Changing a minibinder against a Porticoccaceae sulfurtransferase

The target is a sulfurtransferase from a Porticoccaceae bacterium.

Target sequence: MVNSNKNLKKLDSWNSHVAEAFADELQIAFQEEHLEIVKLARSFFDEYGFSPSLRPLCKYIALNLETKKANGLYLNKLFPGSPAKNIAYIAGIPKPKNCL

Starting binder: SKEKKKVIIELLKENFKIFKVGDGLFEEFKELIQEADDDEVEDIMDDFDDELEKMEGEPEEERKEKFAKAPKKVIKKMKKKKKKKKKK

Computed backbone of the complex, before any changes:
């Protein structure tokens, strides 16, 4: 099992430039749409003490951003493959427990 | 609503491209969404969220296969629900 050290705990030295570098490692062209989602994932972590899986993240997006963006198809478009896992990686927070 | 359906259809198109799902299945899904009411559209999106969440943490090859099957599962659910409404 391979887990990046970057996913073991929340990175405190994080900003949009760090996030873009992490997205590049995943071959994701980082844009404002990605940034707002990963910021919400970090806010979720700050509020609840753990990284969101797909469903909790979608609920958080609906409450704090836009319901149109609060679904798995939108997140998979931006972060293809394993959306919750990829979002956590870019956000510098641990992998969600549902994603091993 | 009409604009919500347009957004959802575009998202499905992008996702079907990502997982290389065939155009015929996309067209069938598009028709079903266009005929669906707001409750049915919400159920479709919830069903996709469930399928995507189940795929998290799976090896890439297994995710591709599961995602290719997800539209068929959702379509079957929709057709079954529409059958129930017609029988009423």
């Amino acid at each position: 099992m391979v887990n990046s050290n970057k996913n073991l705990k929340k990175l405190d030295s994080w900003n949009s430039h760090v996030a873009e570098a992490f997205a590049d490692e995943l071959q994701i062209a980082f844009q404002e749409e990605h940034l707002e989602i990963v910021k919400l994932a970090r806010s979720f972590f700050d509020e609840y003490g753990f990284s969101p899986s797909l469903r909790p993240l979608c609920k958080y997006i609906a409450l704090n951003l836009e319901t149109k963006k609060a679904n798995g198809l939108y997140l998979n478009k931006l972060f293809p493959g394993s959306p919750a896992k990829n979002i956590a990686y870019i956000a510098g927070i641990p992998k969600p427990k549902n994603c091993l | 609503s009409k604009e919500k359906k347009k957004v959802i259809i575009e998202l499905l198109k992008e996702n079907f491209k990502i997982f290389k799902v065939g155009d015929g299945l996309f067209e069938e899904f598009k028709e079903l969404i266009q005929e669906a009411d707001d409750d049915e559209v919400e159920d479709i999106m919830d069903d996709f969220d469930d399928e995507l969440e189940k795929m998290e943490g799976e090896p890439e090859e297994e995710r591709k296969e599961k995602f290719a099957k997800a539209p068929k599962k959702v379509i079957k659910k929709m057709k079954k629900k529409k059958k129930k409404k017609k029988k009423k």

All structures and outcomes here are computed, so experiments might show something different.

1. Is predicted binding preserved, improved or reduced following M45L? Improved, and this design becomes the parent sequence. Met45, in the binder's third helix, rests against the target's Asn71 and Leu73, while leucine touches only Asn71. The contacts do not explain the gain, though a less flexible side chain may cost less to hold still.

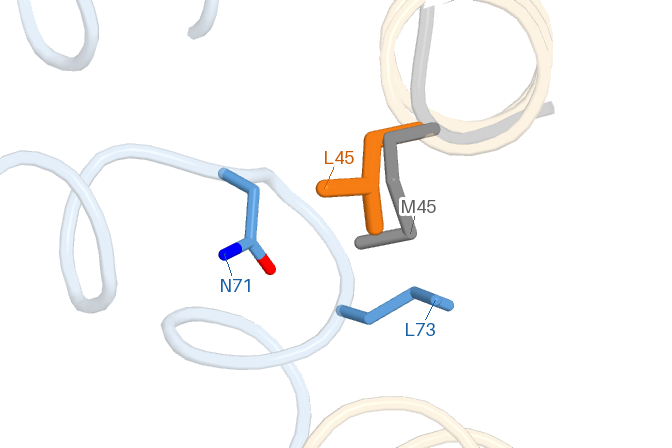
M45L beside target Asn71 and Leu73, with the old side chain gray, the new one orange and target residues blue. The close-ups each come from a single predicted structure, whose polar contacts are dashed; the description keeps to bonds found in a majority of the models.

2. If we swap in N15L, does the modelled binder hold onto the target any differently? Yes, it holds far less well. Asn15, in the first helix, hydrogen-bonds to the target's Asn76 and the backbone of Leu73. Leucine is similar in size but its side chain cannot make these bonds, which may be why no reliable binding arrangement emerges.

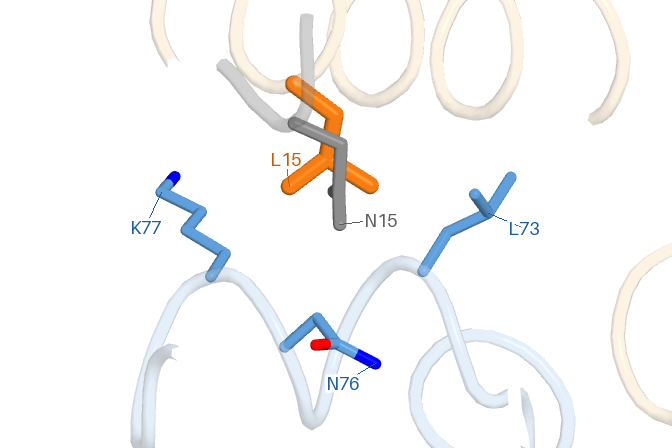
N15L with target Leu73, Asn76 and Lys77.

3. Can the N15R variant out-bind the parent sequence? No, it is predicted to fall far short. The binder sits differently, with Arg15 bonding to the backbone of the target's Asn98 and touching Leu100. Arginine can donate hydrogen bonds, but seems too long to reproduce asparagine's links to Leu73 and Asn76.

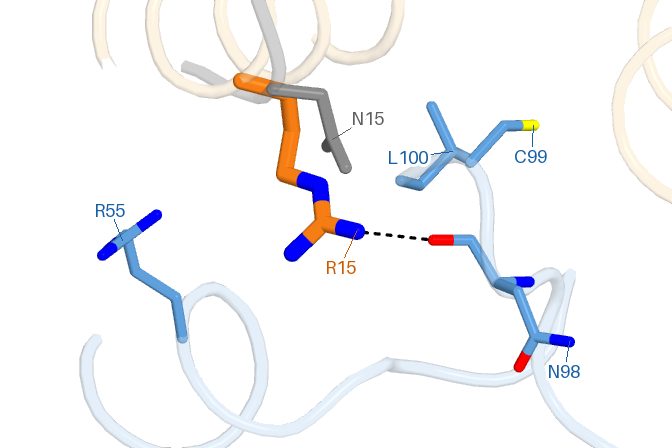
N15R, with the old binder laid onto the new pose, near target Arg55, Asn98, Cys99 and Leu100.

4. Does L52E give better predicted affinity than the parent sequence has? No, much poorer affinity. Leu52, in the third helix, lies against the target's Gly72 and Leu73. With glutamate, the model cannot place the binder confidently, probably because a charge is costly to bury against this nonpolar patch.

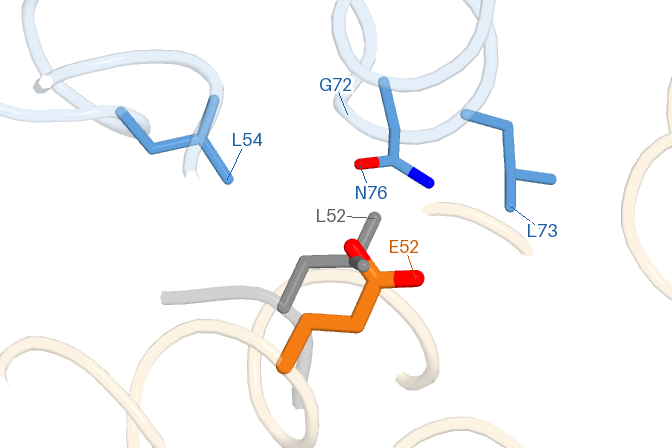
L52E, laid onto the earlier design's pose, with target Leu54, Gly72, Leu73 and Asn76.

5. Does E14R improve or worsen modelled binding? It worsens it. Both side chains reach from the first helix to the target's Lys77, but arginine puts like charges together, a plausible penalty. Farther away, the binder's Glu53 and Gly57 lose hydrogen bonds to the target's Ser53 and Ser82, respectively.

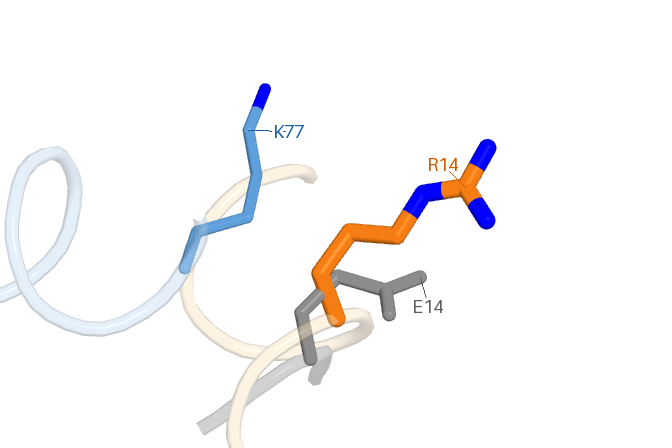
E14R next to target Lys77.

6. What's the likely effect of F48Y? A large predicted loss in binding. Either ring, in the third helix, meets the target's Leu73, but with tyrosine the binder's Leu52 loses contact with that residue and Leu45 leaves the target's Asn71. Despite new contacts elsewhere, the added hydroxyl seems to disturb a snug hydrophobic cluster.

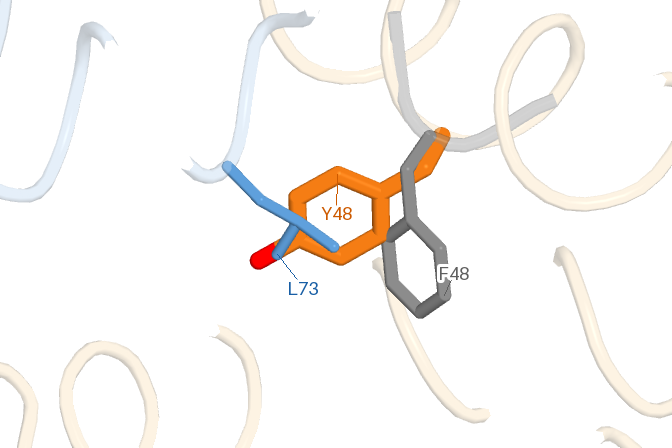
F48Y next to target Leu73.

7. Does E56D preserve, improve or reduce predicted binding? It improves it, and joins M45L in the parent sequence. In the loop after the binder's third helix, aspartate keeps glutamate's hydrogen bonds to the backbone of the target's Ala84 and Lys85, while giving up contact with Cys99. The shorter side chain may make the same bonds with less freedom to lose.

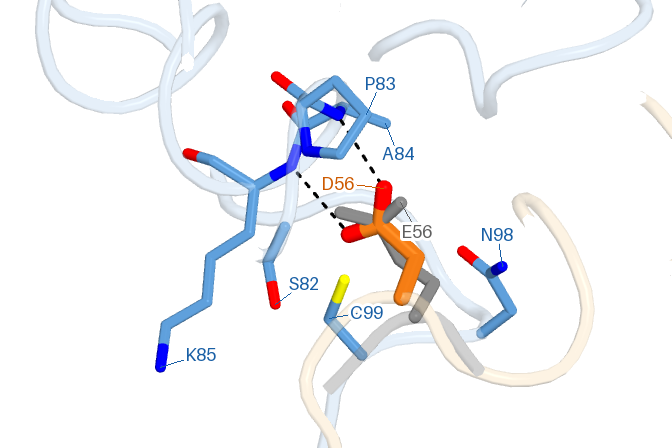
E56D with target Ser82, Ala84, Lys85 and Cys99.

8. With R63Q swapped in, does the modelled hold on the target change? Not really, so the parent sequence keeps Arg63. From the fourth helix, glutamine bonds to the backbone of the target's Gly81 as arginine does, and also bonds to Ser82. A long hydrogen-bond donor appears to suffice, with no need for positive charge.

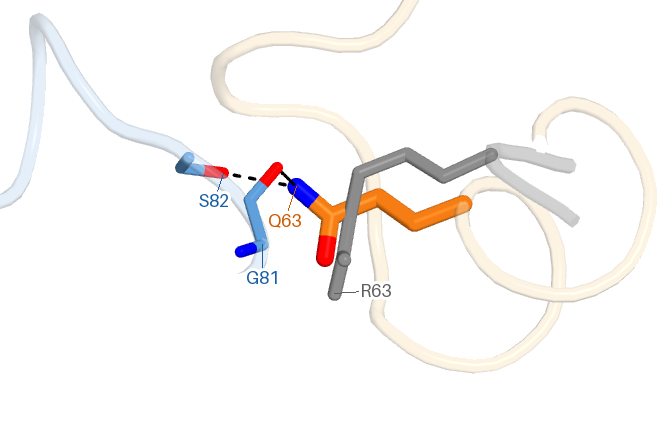
R63Q beside target Gly81 and Ser82.

9. Can the I18R variant bind better than the parent sequence? No, the prediction puts it far behind. Ile18, in the first helix, leans on the target's Pro80. Arginine does too, but the binder's Leu52 comes away from the target's Leu73. Proline's nonpolar ring offers a charged group nothing to pair with, which probably favors isoleucine.

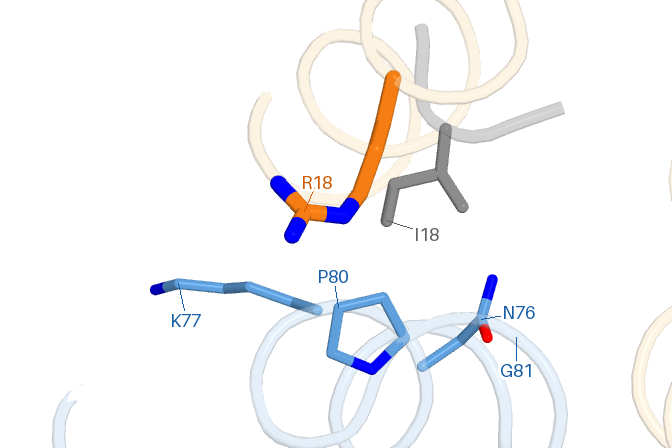
I18R with target Asn76, Lys77, Pro80 and Gly81.

10. Does L11I raise the binder's computed affinity? No, it lowers it. Leu11, in the first helix, touches the target's Leu73, Tyr74 and Lys77, and isoleucine misses Lys77. Branching closer to the backbone may spoil the fit, even though the two residues have the same atoms.

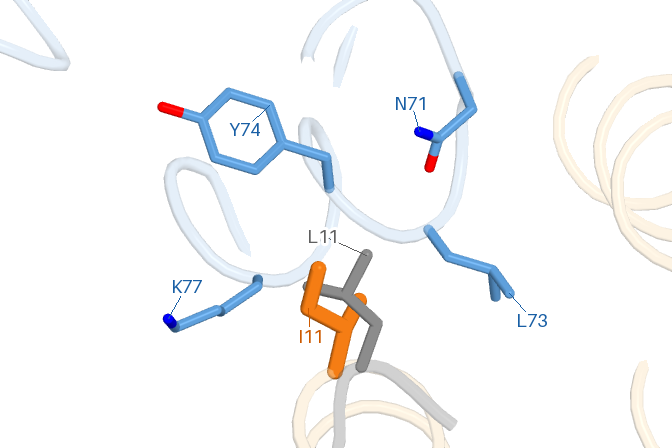
L11I with target Leu73, Tyr74 and Lys77.

11. Is R63T expected to improve or worsen binding? It is expected to worsen it. The fourth helix loses its hydrogen bond to the target's Gly81, and threonine finds no lasting contact of its own. The binder's Phe19 gains contacts with the target's Pro80 and Gly81, apparently without compensating. Since glutamine is tolerated, threonine is probably just too short.

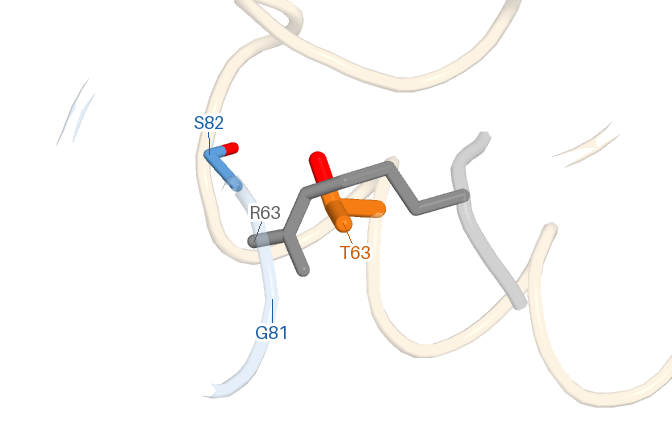
R63T beside target Gly81 and Ser82.

12. What is E53Y likely to do? It likely weakens binding sharply. The binder's Glu53, in the third helix, hydrogen-bonds to the target's Ser53 and the backbone of Leu54 and Arg55. Tyrosine merely rests against Leu54 and Arg55, and the binder's Asp46 and Asp50 lose their salt bridges to Arg55. A ring seems unable to stand in for the carboxylate in this polar network.

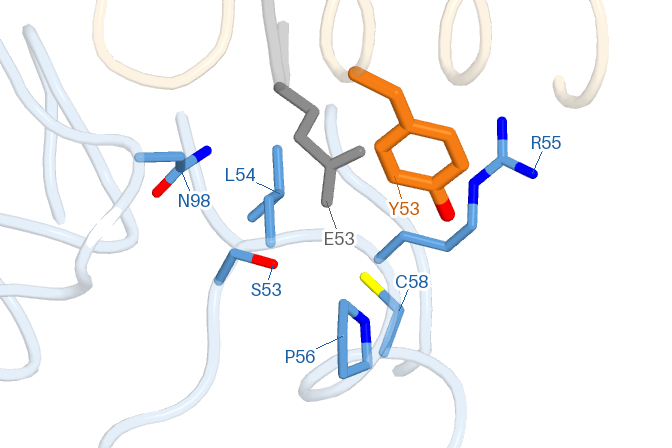
E53Y with target Ser53, Leu54, Arg55 and Asn98.

13. After F19Y, is computed binding preserved, improved or reduced? Reduced. Phe19, in the first helix, sits against the target's Asn76, and tyrosine keeps that contact while adding a hydrogen bond. The contacts leave the loss unexplained, although a new bond may not repay the cost of pulling a hydroxyl out of water.

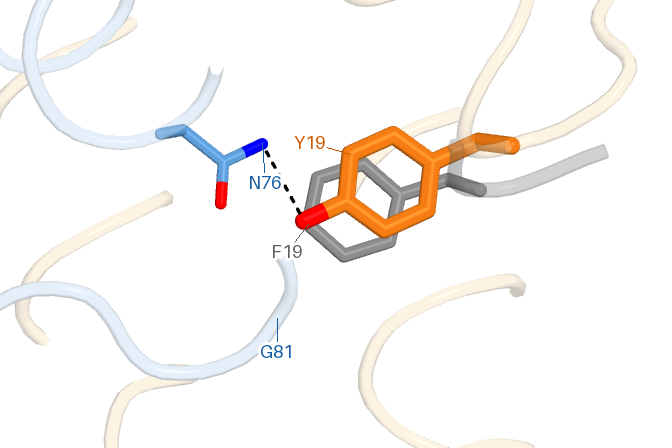
F19Y beside target Asn76 and Gly81.

14. If we swap in G57N, is the predicted hold any different? Yes, it is weaker. The backbone of the binder's loop residue Gly57 bonds to the target's Ser82, whereas asparagine only grazes Lys85 and Asn98 through Leu100. Next door, the binder's Asp56 loses its bond to the Lys85 backbone, suggesting that the loop relies on glycine's small size or flexibility.

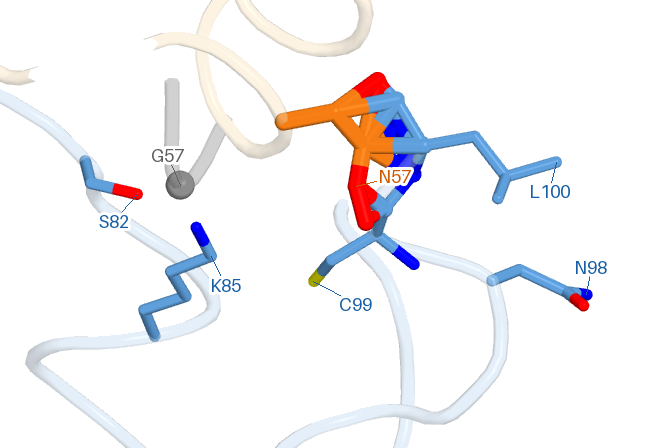
G57N with target Ser82, Lys85, Asn98, Cys99 and Leu100.

15. Can the N15Y variant out-bind the parent sequence in the model? No, it trails by a wide margin. The bulky ring replaces the first helix's hydrogen bonds to the target's Leu73 and Asn76, and no dependable complex is predicted. Together with steps 2 and 3, this suggests that the site needs a side chain both short and polar.

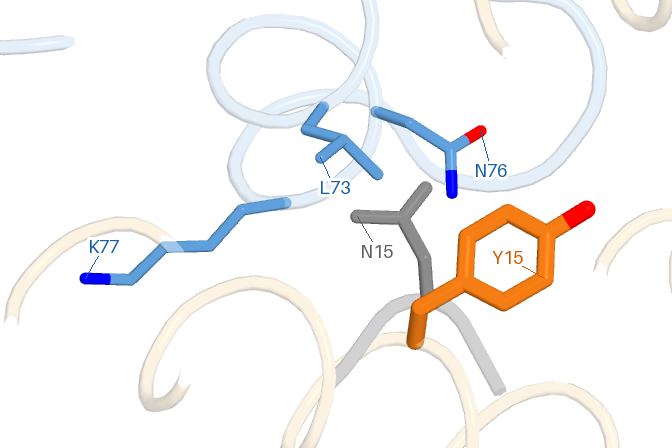
N15Y with target Leu73, Asn76 and Lys77.

16. Does E53W give the binder better predicted affinity? No, far poorer affinity. With tryptophan in the third helix, the binder's placement becomes uncertain. As with tyrosine, the likely trouble is a large ring where glutamate accepted hydrogen bonds from the target's Ser53 to Arg55 stretch.

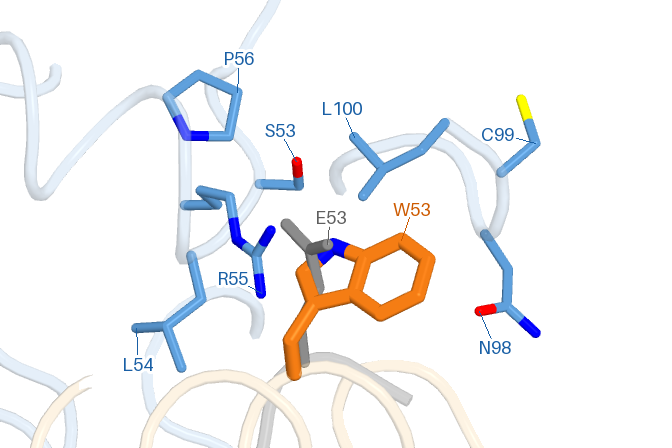
E53W with target Ser53, Leu54, Arg55 and Asn98.

17. Does P71V help or hurt modelled binding? It helps, and enters the parent sequence. Neither side chain at this fourth-helix position stays in touch with the target. The binder's Leu45 regains the target's Asn71 while Leu52 leaves Asn76, which hardly explains the gain. Valine restores a backbone hydrogen-bond donor that proline lacks, and so may steady the helix.

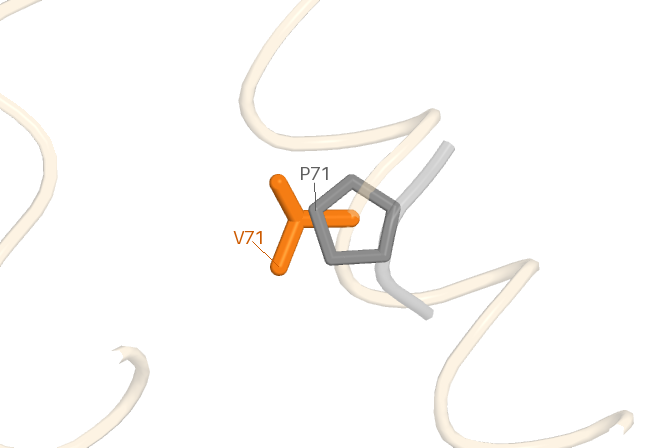
P71V, with no target residue close enough to be drawn.

18. What's the likely effect of L11A? Likely a loss in binding. Leu11 in the first helix covers the target's Leu73 and Tyr74, but alanine reaches only Leu73. The binder's Glu3 gains a salt bridge to the target's Lys68, seemingly too little to compensate. With step 10, this points to leucine's reach and shape both mattering.

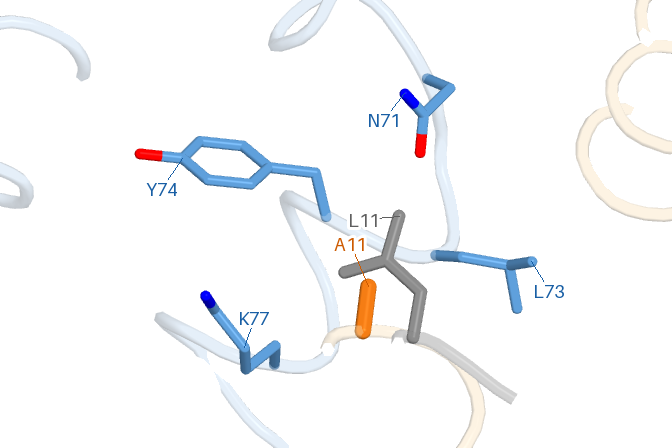
L11A with target Asn71, Leu73, Tyr74 and Lys77.

The best design carries M45L, E56D and P71V. It is predicted to bind far better than the starting binder, and its interface is modelled with confidence.

Final binder: SKEKKKVIIELLKENFKIFKVGDGLFEEFKELIQEADDDEVEDILDDFDDELEKMDGEPEEERKEKFAKAVKKVIKKMKKKKKKKKKK

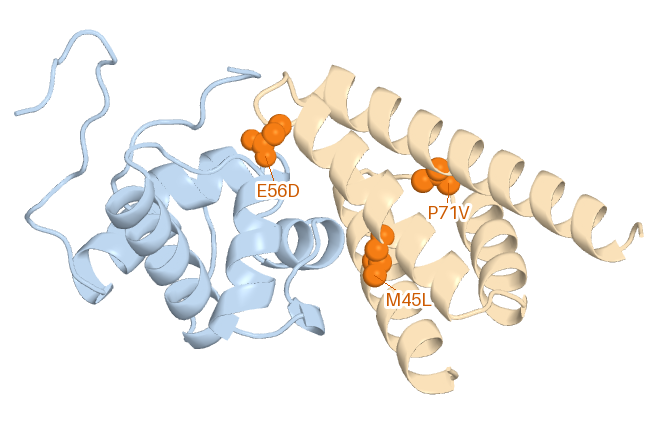
The whole final complex, with the target pale blue, the binder pale orange and the side chains that differ from the start as orange spheres.

What does this target want from a binder? The predictions favor a hydrophobic cover for its Leu73, including binder residues Leu11, Phe48 and Leu52, with Leu45 beside the target's Asn71, Ile18 on its Pro80 and Phe19 on its Asn76. Within that cover they favor the binder's short, polar Asn15, bonding to the target's Asn76 and Leu73 backbone.

Around the target's Arg55, the predictions favor acidic side chains: the binder's Glu53 for hydrogen bonds, with Asp46 and Asp50, neither swapped here, for salt bridges. Along the target's Gly81 to Lys85, they favor the binder's Asp56, Gly57 and a long donor at 63, either arginine or glutamine. Away from the interface, valine is preferred to proline at binder position 71.

On the binder, the predictions argue against charges at 18 and 52, a positive charge at 14, hydroxyls on the rings at 19 and 48, bulky rings at 15 and 53, and short side chains at 11 and 63.